# Side-chain changes in a minibinder against bacterial thioredoxin peroxidase

The site on this bacterial thioredoxin peroxidase posed a problem of mixed chemistry. Its strands and helices placed nonpolar side chains beside charged ones, so a binder had to cover greasy surface without stranding polar groups. All structures and outcomes described here were computed, and no affinity was measured.

Target sequence: MCPSELIAFDHRYEEFKKRGVEVVGVSIDSQFTHNAWRNTPTENGGIGPVKYALAADVKHEIAQAYGIEHPTEGVALRASFLIDKNGVVRHQIVNDLPLGRNIDEMLRMVDALQFHEEHGDVCPAQWEKGKEGMKDSPEGVAKYLKQNADKL

Starting binder, 92 residues: SRKIAIVFDKISRDGDGPNFNISGVGPDDELADRYAALAKKYGVRIEIDPDGEDFEIIRDDDDDDDERLTRQDMHLIIIAAAILAALIRARR

Modelled complex:
């Protein structure tokens, strides 16, 4: 289960790259362990030669700064952070250990953020690339909901 | 403008500790200046493998518990590291 998310990110690396998003994997394991995982085929429980960098957080300083260490088990929660050019987190997912993340949701959120940056509109609930946005005003919200509320 | 998806994940049977992935948005002169200031303030450096496939954030042991890296400061350091690692990979 644990390698599955890293593999899913790797399969989608070009989708992130063409959106201008760089992916970084972080774990408390050493760089030697990361290299061993890259050299282990996925059918043997490795991650293969993933196309993005891995950071070795052997002292747990990154996990502690992000506040995603489990308080009693000494492991990190399954967390992803979308960070913009100014260092601001625009979206994050934090899942409990039994729950793998949906990498396509992260691509959807990249698209939503880029749509907002390009058009100024809000991406409302259930937004997908290709759908209209909503003006951030009482009138824009009312208009959007009048047309779309039954479809949410 | 480049954006970064940071993913935390648990890796392998050796990984009883935390799993995560982190990425940054593309560099500019302001990012480089902010990283340099943080590196000086906290005694932080980035060690990147020659292939650009792995990196580590290193702090001097003489910096004690009184100057903890904030989440915001760590974002900037990791963004800089990820971009440098990506540039190294692109040049190979």
């Amino acid at each position: 289960m644990c390698p599955s998310e890293l593999i899913a990110f790797d399969h989608r690396y070009e989708e992130f790259k063409k959106r201008g998003v760089e992916v970084v994997g972080v774990s408390i394991d050493s760089q030697f362990t990361h290299n061993a995982w890259r050299n282990t085929p996925t059918e043997n429980g490795g991650i293969g030669p993933v196309k993005y960098a891995l950071a070795a957080d052997v002292k747990h300083e990154i996990a502690q700064a992000y506040g995603i260490e489990h308080p009693t088990e000494g492991v990190a929660l399954r967390a992803s952070f979308l960070i913009d050019k100014n260092g601001v987190v625009r979206h994050q997912i934090v899942n409990d250990l039994p729950l793998g993340r949906n990498i396509d949701e992260m691509l959807r959120m990249v698209d939503a953020l880029q749509f907002h940056e390009e058009h100024g509109d809000v991406c409302p609930a259930q937004w997908e690339k290709g759908k209209e946005g909503m003006k951030d005003s009482p009138e824009g919200v009312a208009k959007y909901l009048k047309q779309n509320a039954d479809k949410l | 403008s480049r954006k970064i998806a940071i993913v935390f994940d648990k890796i392998s049977r050796d990984g009883d500790g935390p799993n995560f992935n982190i990425s940054g948005v593309g560099p500019d002169d302001e990012l480089a200046d902010r990283y340099a200031a943080l590196a000086k303030k906290y005694g932080v450096r980035i060690e990147i493998d020659p292939d650009g496939e792995d990196f580590e954030i290193i702090r001097d042991d003489d910096d004690d518990d009184d100057e903890r890296l904030t989440r915001q400061d760590m974002h900037l350091i990791i963004i800089a590291a990820a971009i440098l690692a990506a540039l190294i990979r692109a040049r190979r």

In the starting model, binder strand 1 touched target F9, Y66, F81 and I83. Strand 3 paired with the backbone of target L54 and A56, and helix 2 lay across target I62, A65 and Y66. Each variant was made from the best design so far and compared with it.

## A5Y

A5Y was predicted to impair binding. In strand 1, A5 had only grazed target V24 and F81, and with tyrosine no reliable pose emerged. The ring may have been too bulky, although no contacts were available to confirm this. Alanine was kept.

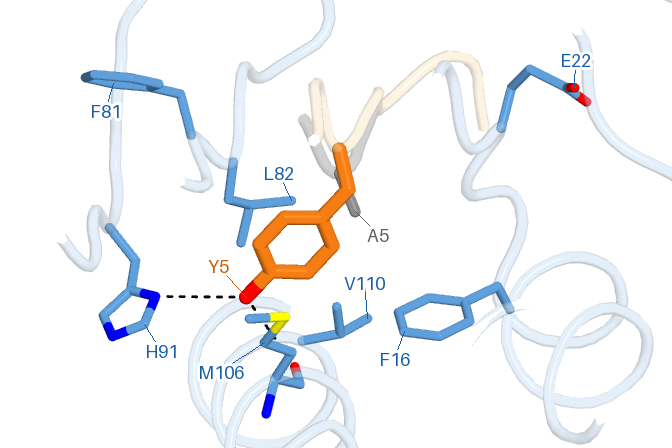
A5Y near target F81, L82 and M106, with the old side chain gray, the new one orange and target residues blue. In every panel, a dashed line is a polar contact in that particular model; only those that persist from model to model count as bonds in the text.

## R2M

The predicted effect of R2M on binding was neutral. The loop residue R2 had no stable partner, whereas methionine rested on target L6. Binder Q72 and H75 gained hydrogen bonds to the target backbone, but binder D54 lost its salt bridge to target R38. These effects may have cancelled, and the change was dropped.

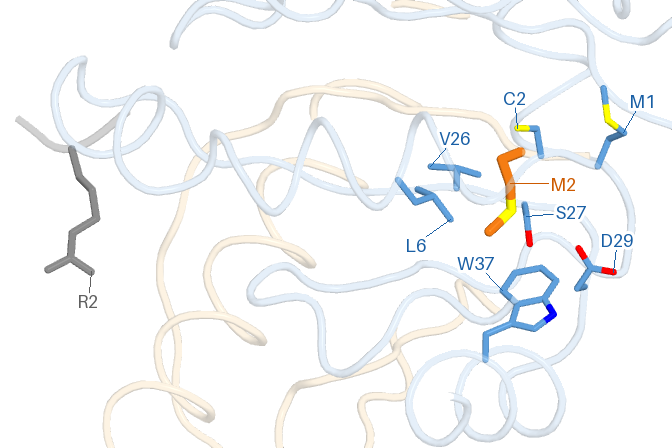
R2M near target C2, L6 and W37, with the old binder laid onto the new pose.

## R71Q

Set against the best design so far, the R71Q variant was indistinguishable in predicted binding. In helix 2, R71 had touched target A65, Y66 and F81 and hydrogen-bonded to target Q92. The shorter glutamine reached only A65 and Y66, and the pose shifted, loosening binder strand 1. Arginine stayed, though its extra reach seemed dispensable.

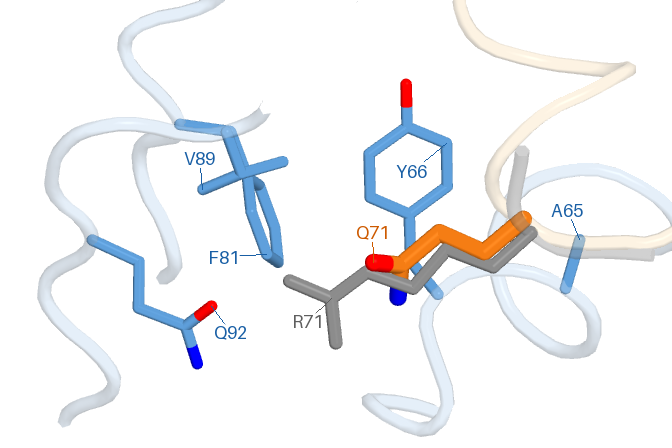
R71Q with target A65, Y66, F81 and Q92.

## K3Y

K3Y was predicted to weaken binding. K3, in the opening loop, had made no consistent contact, and the tyrosine variant could not be placed with confidence. The contacts offered no explanation, and lysine was retained.

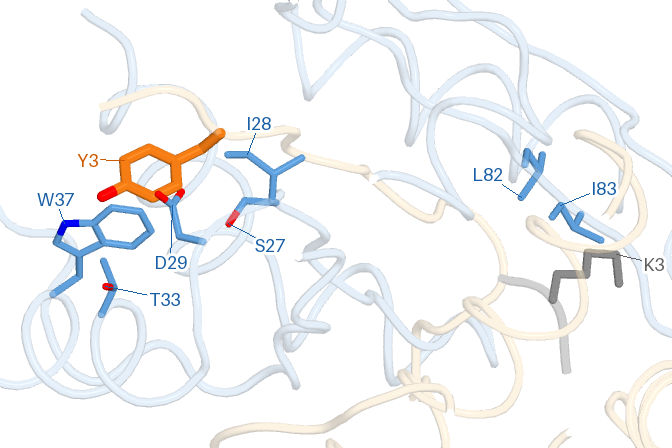
K3Y near target S27, D29 and W37, with the variant laid onto the earlier design's pose.

## V7L and R71Q

The joint effect of V7L and R71Q on modelled binding was neutral. In strand 1, valine had rested on target F9, while leucine met target S80 and F81. Q71 again lacked the bond to target Q92, but bonded to the backbone of target A65. As R71Q alone had been neutral, leucine apparently added little here. Neither change was kept.

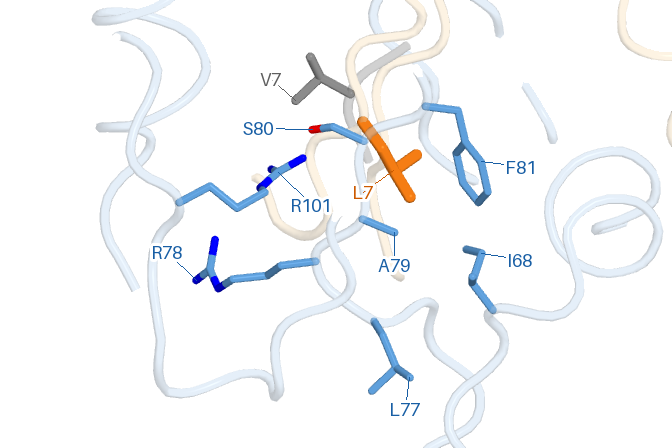
V7L near target A79, S80 and F81.

## H75N

The H75N variant surpassed the best design so far in predicted binding. In helix 2, histidine had hydrogen-bonded to target Y66 and leaned on Y66, I83 and V89. Asparagine kept the hydrogen bond and the I83 contact, and bonded to the backbone of target G87. The pose shifted, bringing binder Q72 and L76 against the target's N86–G87 loop. The compact amide may have let the helix settle closer to that loop. H75N was carried forward.

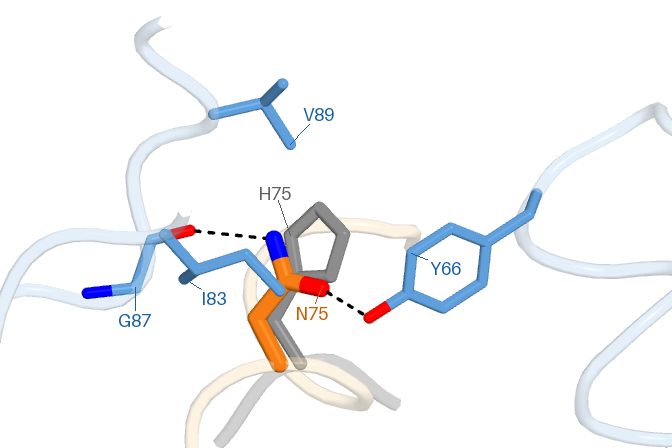
H75N with target Y66, I83, G87 and V89.

## I6M

I6M was expected to make no difference to binding. In strand 1, I6 now only brushed the target. Methionine lay against target Y66, F81 and I83 and formed a backbone hydrogen bond with F81. Why this closer contact brought no gain was unclear, and isoleucine remained.

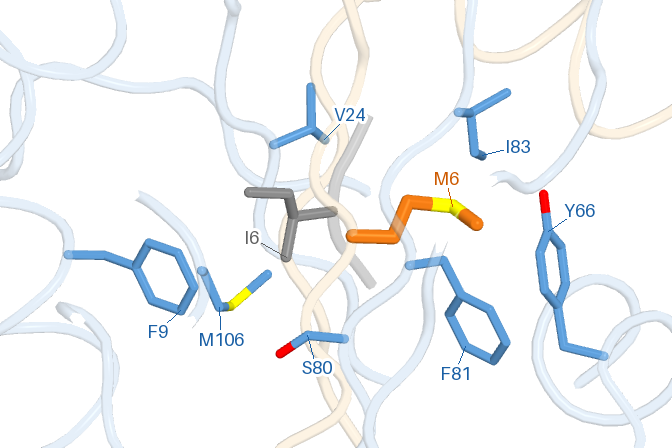
I6M with target Y66, F81 and I83.

## I11F and I78P

The computed effect of I11F with I78P was a large reduction in binding. The loop residue I11 had touched target M1 and W37, and I78 in helix 2 had covered target I62 and Y66. The variant yielded no dependable pose. Proline lacks a backbone NH and could have distorted the helix, but its effect could not be separated from that of phenylalanine. Both changes were discarded.

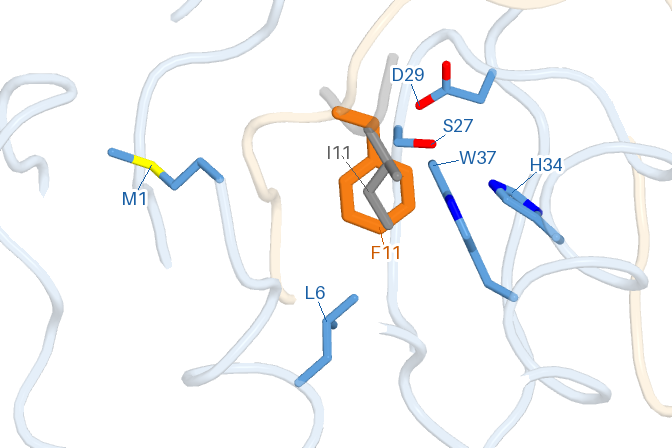
I11F near target M1, L6 and W37.

## E56W and L69N

The variant carrying E56W and L69N fell below the best design so far in predicted binding. E56 in strand 3 had skimmed target A56 and V58, whereas tryptophan lay on target Q31. The loop residue L69 had lightly touched target E61 and A65, and asparagine found no lasting partner. The pose shifted, and although binder I57 and R59 gained contacts, the net loss could not be assigned to either change. Neither was retained.

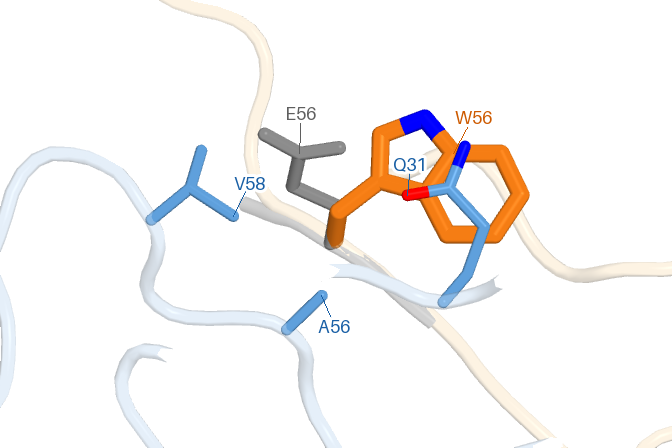
E56W with target Q31, A56 and V58.

## Q72T

Q72T was predicted to leave binding unchanged. From helix 2, glutamine had bonded to the backbone of target N86 and rested on G87. The shorter threonine scarcely reached either, and the pose shifted. That bond therefore seemed to contribute little, but glutamine stayed.

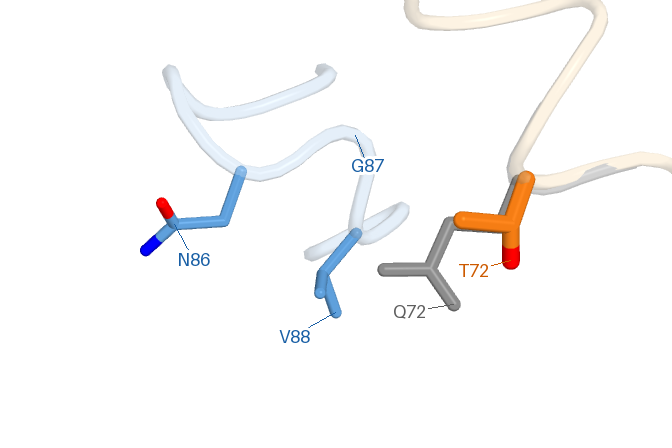
Q72T with target N86, G87 and V88.

## K3F and V7L

The predicted effect of K3F with V7L was an improvement in binding. Both old residues had touched the target only lightly. In a shifted pose, F3 lay against target L6, F9, V26 and R101, with its backbone bonded to R101. L7 nestled among target F9, F16, V21, V23, L82 and M106, and paired with the backbone of F81 and I83.

Nonpolar burial together with strand pairing plausibly explained the gain, but neither change could be credited alone. Leucine had earlier seemed neutral, and the similar ring of tyrosine at position 3 had fared worse, so context or the tyrosine hydroxyl may have mattered. Both changes were carried forward.

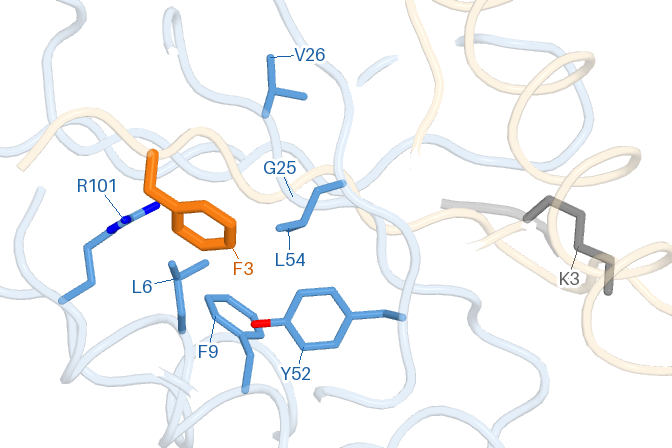
K3F with target L6, F9, V26 and R101, the old binder laid onto the new pose.

## F8L

Against the best design so far, the F8L variant was superior in modelled binding. Both strand 1 residues touched target E22 and I83 and paired with the E22 backbone. Binder D9 gained a hydrogen bond to target Q114, while binder S1 and R89 lost contacts. The smaller leucine may have seated the strand better, though the contacts did not establish this. F8L was kept.

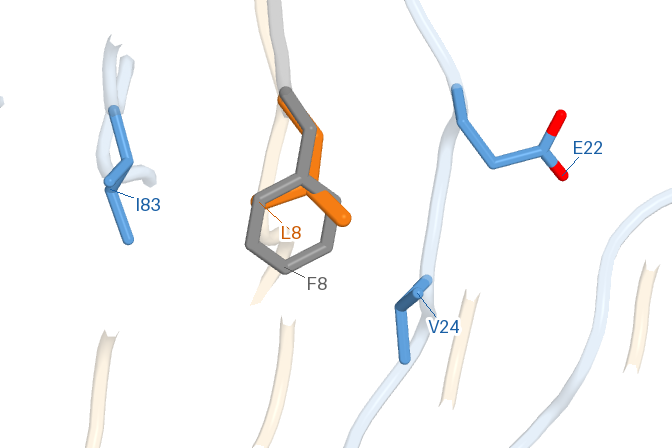
F8L with target E22, V24 and I83.

## D9Y

D9Y was predicted to improve binding. In strand 1, aspartate had hydrogen-bonded to target Q114 but sat near the like charge of target E117. Tyrosine preserved the backbone pairing with target I83, lay against D84, V110, L113 and E117, and hydrogen-bonded to E117. Relief of repulsion and added nonpolar contact likely outweighed a few losses elsewhere. D9Y was carried forward.

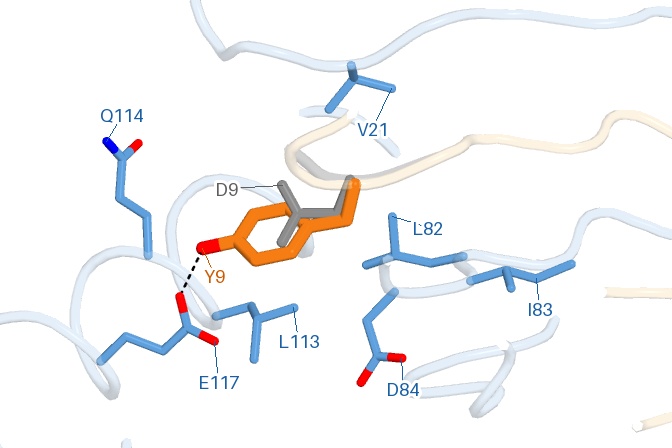
D9Y with target I83, L113, Q114 and E117.

## R2M

The effect of R2M on predicted binding, judged in this newer background, was neutral. R2 now touched target R78 and L97, bringing two positive charges together. Methionine removed that pairing and added target V75 and A76, but binder I4 lost contact with target Y66. The repulsion apparently cost little, and arginine was retained.

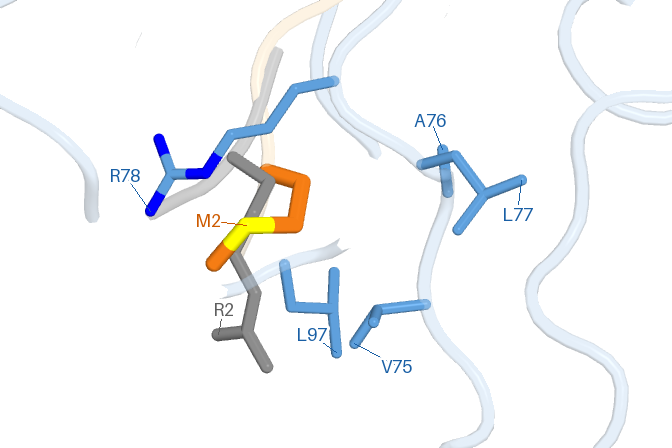
R2M with target V75, A76, R78 and L97.

## Y9P

The Y9P variant was far inferior to the best design so far in predicted binding. Proline touched only target D84 and K85, giving up tyrosine's contacts with V110, L113 and E117 and its backbone bond to I83. Binder K10 also lost its salt bridge to target E117. With neither a backbone NH nor a long side chain, proline probably undid both pairing and packing. It was rejected.

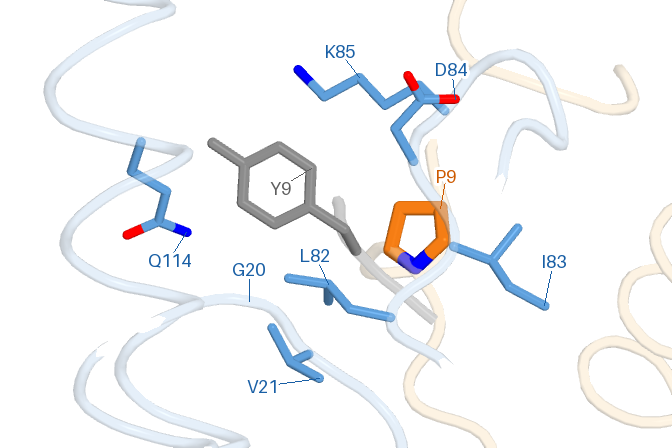
Y9P with target I83, D84 and K85.

## The final design and the target's preferences

The best design overall carried K3F, V7L, F8L, D9Y and H75N. It had a confidently modelled interface and was predicted to bind far better than the starting design.

Final sequence: SRFIAILLYKISRDGDGPNFNISGVGPDDELADRYAALAKKYGVRIEIDPDGEDFEIIRDDDDDDDERLTRQDMNLIIIAAAILAALIRARR

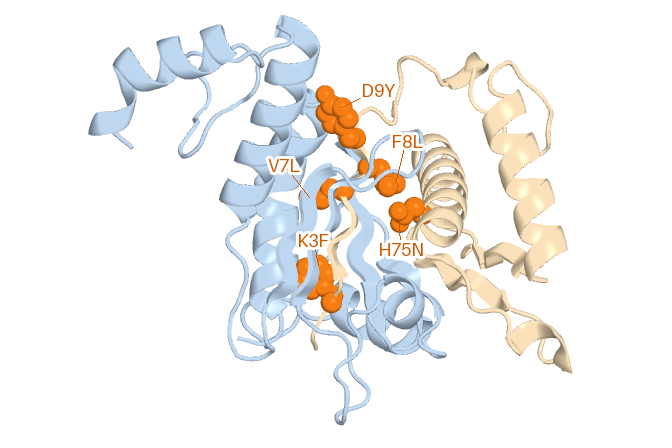
The whole final complex, with the target pale blue, the binder pale orange and side chains that differ from the start as orange spheres.

The predictions favored a binder strand paired on both sides, with target G20–V26 and A79–I83. Along this segment, they favored phenylalanine at position 3 together with leucine at 7 to cover the target's nonpolar residues, leucine at 8, and tyrosine at 9 to span target L113 and E117. Alanine was preferred over tyrosine at 5. In helix 2, they favored a small amide at 75, bridging target Y66 and G87. Strand 3 kept its pairing with target L54 and A56, although its contribution was never isolated.

Binder positions 2, 6, 71 and 72 tolerated the alternatives tried. The predictions argued against tyrosine at 3 or 5 in the starting design, the combinations I11F with I78P and E56W with L69N, an acid facing target E117, and proline at position 9, where the strand needed its backbone hydrogen bond.